The target was the crossover junction endodeoxyribonuclease RusA, from Nocardiaceae.

Target sequence: MTRIDLPWTRPPLSMNDRGFTRGAALAKARIVREVRQTTHTLATAARLPRGVAHVTVQLHYRPRDNGRRDTDNLVATLKPICDALAAGTAKHPGYGMVPDDIPRWMAKPEPIIHPPAAKGLPGALWLEVTWKD

Starting minibinder sequence: MEKASEKFVETANSVPVDEFGGPDKAAVKSLLKRLKKEAKKGDKEAKLVLFGYIQLIKVMRNKAAEARAARAQ

Every structure and outcome here was a computed prediction, with no binding measurements behind it.

The first mutant changed the binder's third helix, with F to K at position 51 and V to K at position 59. F51 had rested against target E34 and Q37, and V59 against target D5, L6, P7 and L42. It ranked far worse than the start and could not be placed reliably. Putting charges into these packed sites was probably costly.

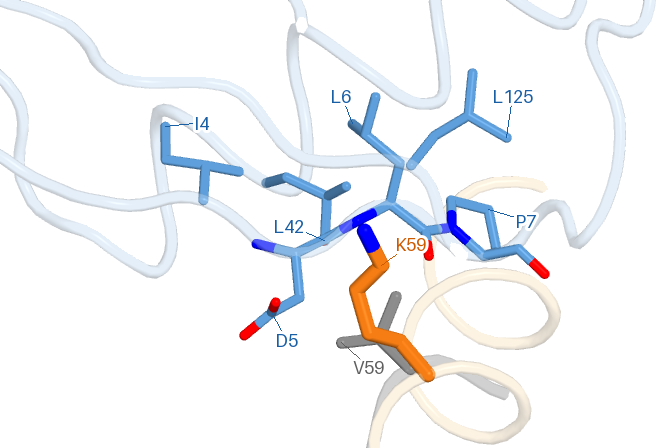
V to K at position 59, overlaid on the earlier pose, with the old side chain gray, the new one orange, and target residues including D5, L6, P7 and L42 blue. Dashes in these pictures mark polar contacts in a single prediction; some don't hold up in repeat predictions, and the text doesn't count them.

Next came E to L at position 2 and K to M at position 63. E2 had no steady partner, while K63 formed a salt bridge with target D5. The pair was predicted to be severely damaging. No convincing complex emerged, plausibly because uncharged methionine could not maintain that bridge.

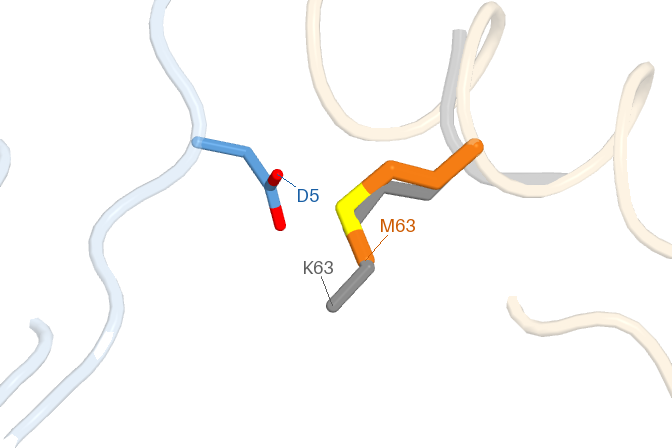
K to M at position 63, overlaid on the earlier pose beside target D5.

Another mutant combined Q to A at position 55 with N to R at position 62. Q55 had touched target T38, and N62 had hydrogen-bonded to the backbone of target P7. This ranked worse than the start. Alanine met target P7 and T38, arginine bonded to the backbone of target L6 and W8, and binder V59 lost target L42. The longer side chain may have shifted the helix unfavorably.

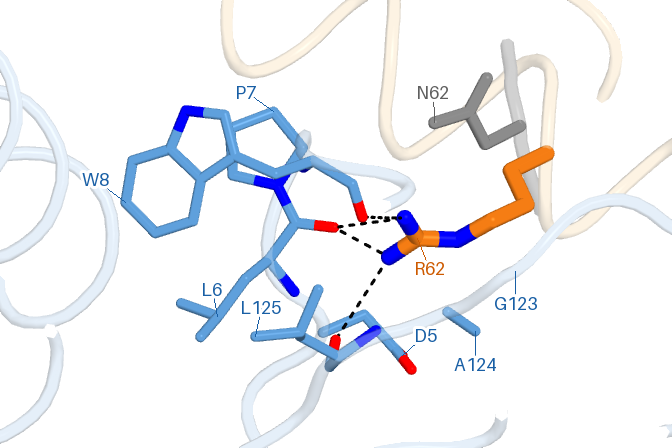
N to R at position 62, with target residues including L6, P7 and W8.

E to H at position 6 was paired with A to R at position 65. E6 had only grazed target T44, and A65 had no regular contact. The mutant ranked better and became the working design. H6 still grazed T44, while R65 lay against target P122. That added contact may have helped, although binder V9, L48 and V59 lost their respective contacts with target T44, Q37 and L42.

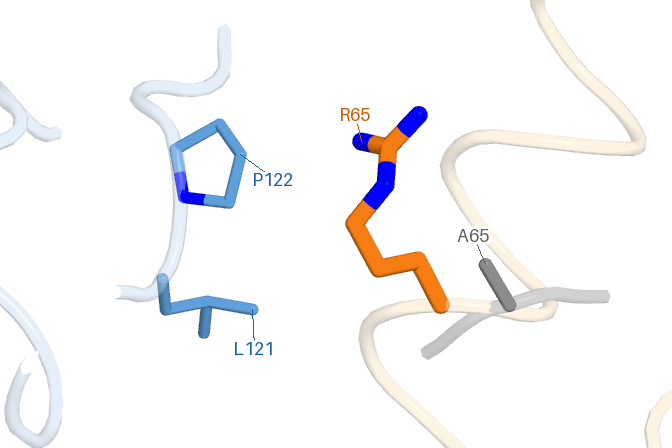
A to R at position 65, beside target L121 and P122.

In the binder's first helix, F to W at position 8 accompanied V to W at position 9. The old residues had contacted target T41 and A45, respectively. The result ranked far worse than the working design. W9 still reached A45, but W8 had no steady contact, and binder S5 lost target T44. Two tryptophans were probably too bulky here.

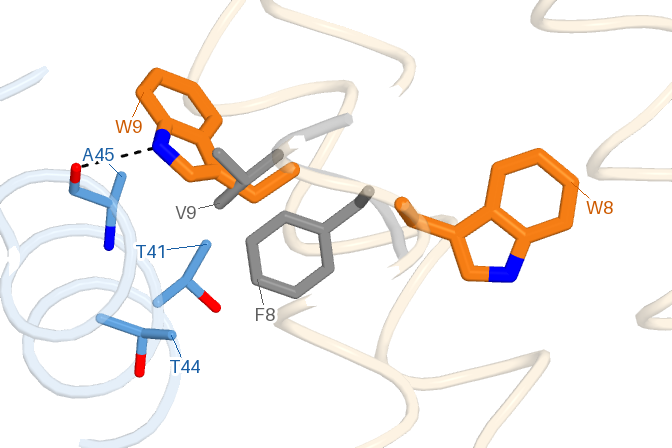
F to W at position 8 and V to W at position 9, with target T41, T44 and A45.

Then came F to T at position 51 and E to Y at position 66. F51 had covered target E34 and Q37; E66 had touched target L121 and formed a salt bridge with target R62. These mutations were predicted to be damaging. T51 only brushed Q37, while Y66 met target L121 and A124 and bonded to the backbone of P122. Binder Q55 gained target P7, and N62 switched its backbone partner from target P7 to G123. The gains apparently did not offset the lost aromatic packing and salt bridge.

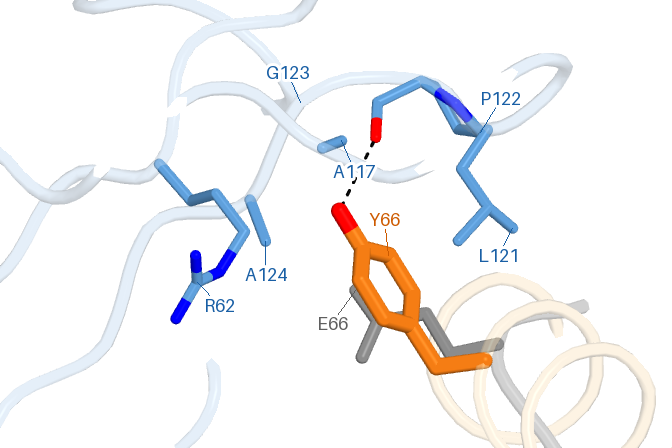
E to Y at position 66, with target residues including R62, L121, P122 and A124.

The following mutant carried L to P at position 56 and R to W at position 65, replacing residues that touched target T41 and P122, respectively. It ranked far worse, and its placement was uncertain. Proline probably disrupted the third helix, though its effect was not separated from tryptophan's.

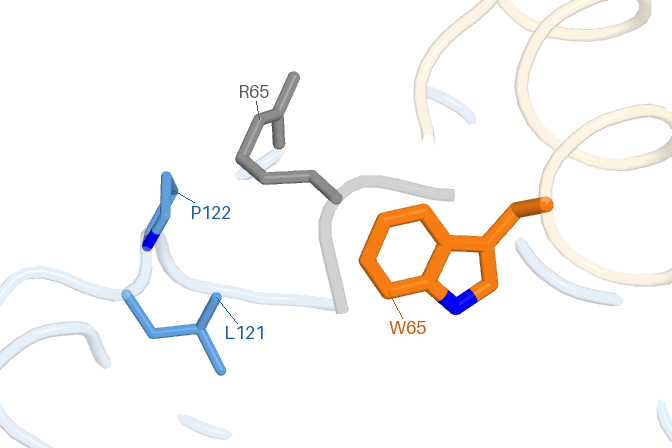
R to W at position 65, overlaid on the earlier pose near target L121 and P122.

F to Y at position 8 came with K to R at position 63. F8 had leaned on target T41, and K63 had paired with target D5. The combination was predicted to be advantageous, and both mutations entered the working design. Y8 added a hydrogen bond to the T41 backbone, R63 preserved the salt bridge, and binder F51 gained target T38. Either new contact could have contributed.

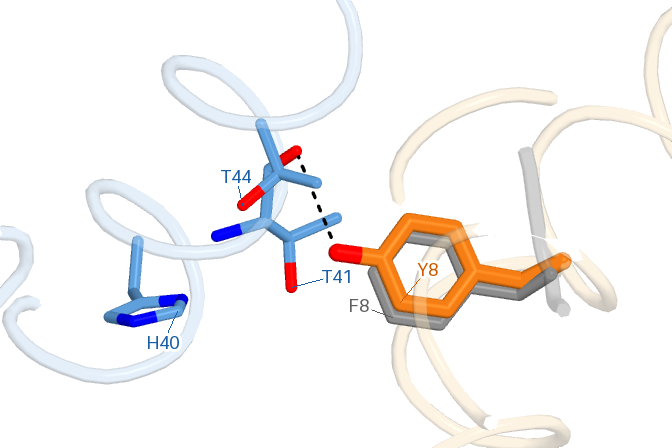
F to Y at position 8, with target H40, T41 and T44.

At the binder's amino terminus, the mutations were M to S at position 1 and K to A at position 3. M1 had touched target H40, while K3 had no steady partner. The ranking hardly moved, and the working design stayed. Neither new residue held a contact, suggesting that these side chains contributed little.

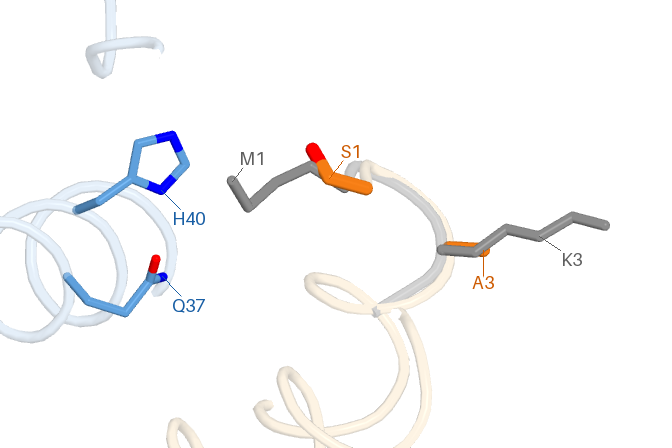
M to S at position 1 and K to A at position 3, with target Q37 and H40.

Next were Y to A at position 8 and R to K at position 63. Y8 had packed against target T41 and bonded to its backbone, and R63 had bridged to target D5. This mutant ranked better and became the working design. K63 kept the bridge. A8 scarcely reached T41, but binder S5 gained hydrogen bonds to target H40 and to both the side chain and backbone of T41. The small alanine may have let the first helix settle closer, though the return to lysine could also have mattered.

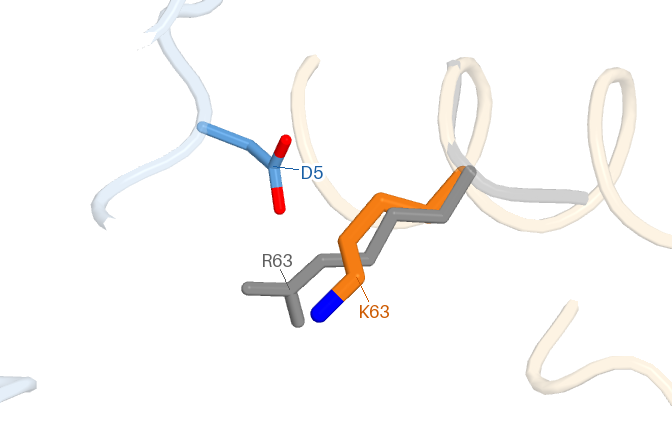
R to K at position 63, beside target D5.

G to S at position 52 was combined with K to Y at position 63. G52 had lightly touched target T41, and K63 had paired with target D5. The prediction was severe damage, with no dependable binding arrangement. Losing the positive charge was a likely cause, and serine may also have crowded T41.

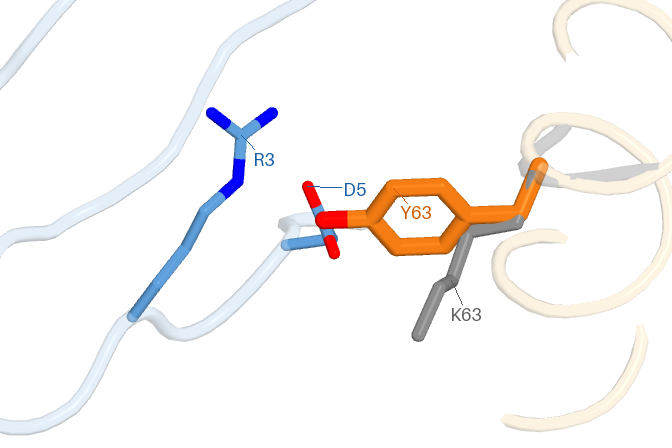
K to Y at position 63, overlaid on the earlier pose near target R3 and D5.

Another mutant had F to M at position 51 and K to Q at position 63. F51 had spanned target E34, Q37 and T38, while K63 held target D5. It ranked far worse and could not be positioned with confidence. Glutamine was polar but neutral, which again suggested a need for charge, although the missing aromatic ring offered another explanation.

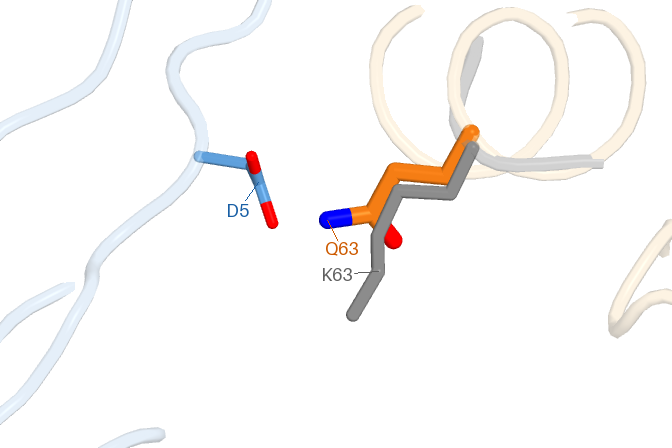
K to Q at position 63, overlaid on the earlier pose beside target D5.

M to S at position 1 returned, now with S to N at position 5. M1 had skimmed target Q37, H40 and P93; S5 had hydrogen-bonded to target Q37, H40 and T41 and touched T44. The pair was predicted to be tolerated, ranking about level, and was not carried forward. S1 had no steady contact, and N5 retained Q37, T41 and T44. Binder E2 picked up a hydrogen bond to H40, perhaps compensating.

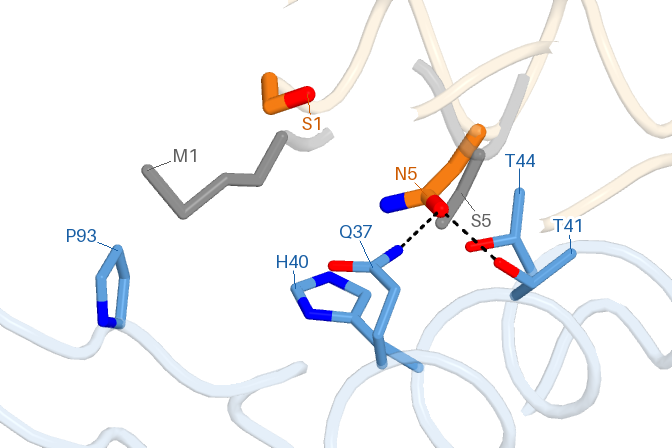
M to S at position 1 and S to N at position 5, with target Q37, H40, T41, T44 and P93.

E to Q at position 2 accompanied H to S at position 6. In the working design, E2 formed a salt bridge with target R50, and H6 grazed target T44. The mutant ranked about the same and was not kept. Q2 bonded to target Q37 and touched H40, possibly balancing the lost bridge, while S6 remained marginal.

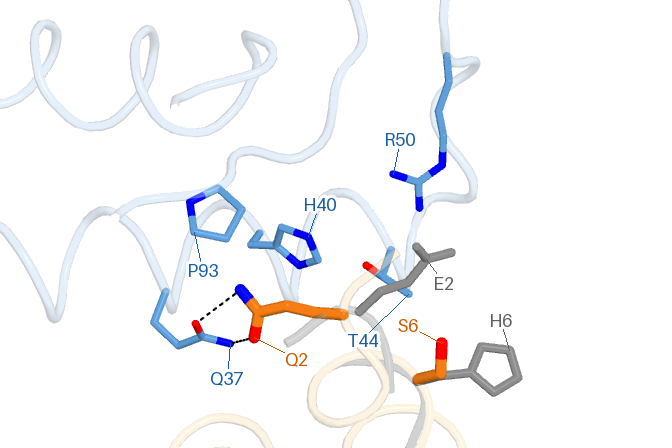
E to Q at position 2 and H to S at position 6, with target residues including Q37, H40, T44 and R50.

Then came L to I at position 56 and E to N at position 66. L56 had rested on target T41, and E66 had paired with target R62. Both together were predicted to be tolerated, leaving the working design unchanged. I56 kept T41, while N66 only brushed target R62, L121 and A124. New packing of binder V59 with target L42, and binder R65 with L121, may have offset the missing bridge.

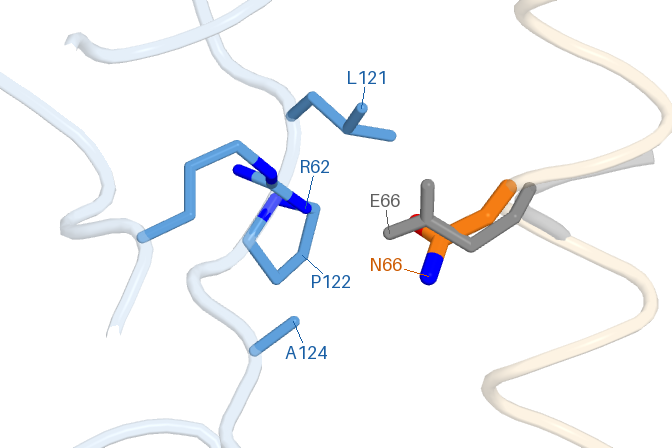
E to N at position 66, with target R62, L121, P122 and A124.

L to T at position 48 was joined by K to D at position 58. L48 had contacted target Q37, and K58 target P7. This ranked far worse, without a trustworthy placement. Both replacements were shorter and less favorable in a helix, so packing and helix stability may each have suffered.

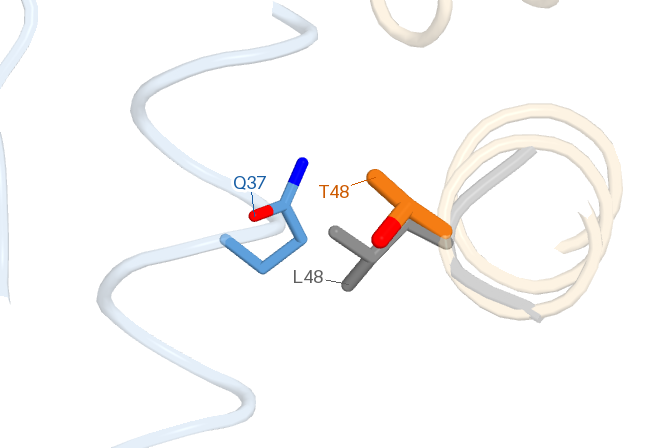
L to T at position 48, overlaid on the earlier pose beside target Q37.

L to I at position 56 was also tried with E to K at position 66, again replacing the partners of target T41 and R62. The ranking was essentially unchanged, and the working design stood. I56 retained T41, and binder V59 gained target L42. K66 lost the bridge and sat near the like charge of target R3, suggesting that an acidic residue here was dispensable.

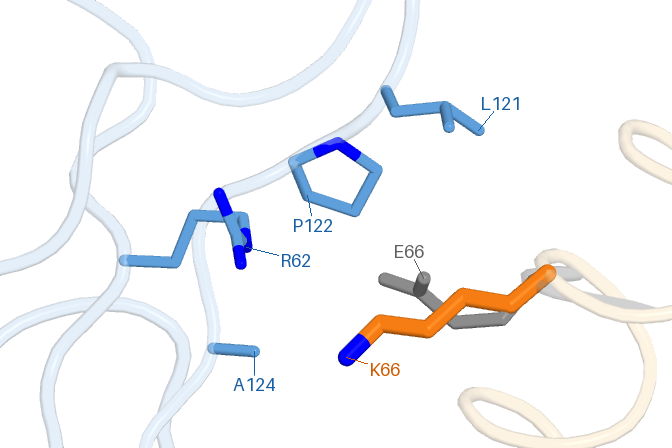
E to K at position 66, with target R62, L121, P122 and A124.

The best design overall ranked far better than the start and had a confidently predicted interface. It carried E to H at position 6, F to A at position 8, and A to R at position 65.

Its sequence was: MEKASHKAVETANSVPVDEFGGPDKAAVKSLLKRLKKEAKKGDKEAKLVLFGYIQLIKVMRNKAREARAARAQ

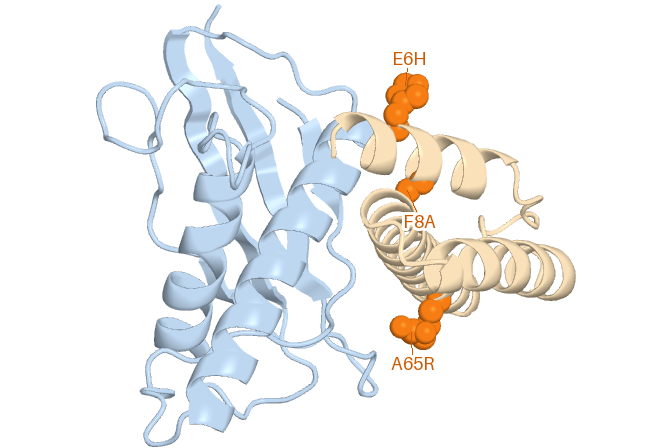
The final complex, with the target pale blue, the binder pale orange, and side chains differing from the start as orange spheres.

The predictions favored a positive side chain at binder position 63, facing target D5. Lysine and arginine both served, while every mutant with a neutral residue there ranked far worse, though each carried a second mutation. Along the same helix, the favored designs kept aromatic F51 against target E34, Q37 and T38, and hydrophobic L48, L56 and V59 against target Q37, T41 and the D5 to P7 stretch, respectively. Binder Q55 met target T38, the long K58 and hydrogen-bonding N62 engaged target P7, and R65 reached target P122.

On the first helix, the predictions favored alanine at position 8, a compact hydrogen-bonding residue at 5 facing target Q37, H40 and T41, and valine at 9. Binder positions 1, 2, 3 and 6 had some latitude, and isoleucine at 56 was tolerated alongside asparagine or lysine at 66. With the caution that all mutations came in pairs, the predictions argued against neutralizing position 63, placing lysines at 51 and 59 or tryptophans at 8 and 9, shortening 48 and 58, or putting proline in the third helix.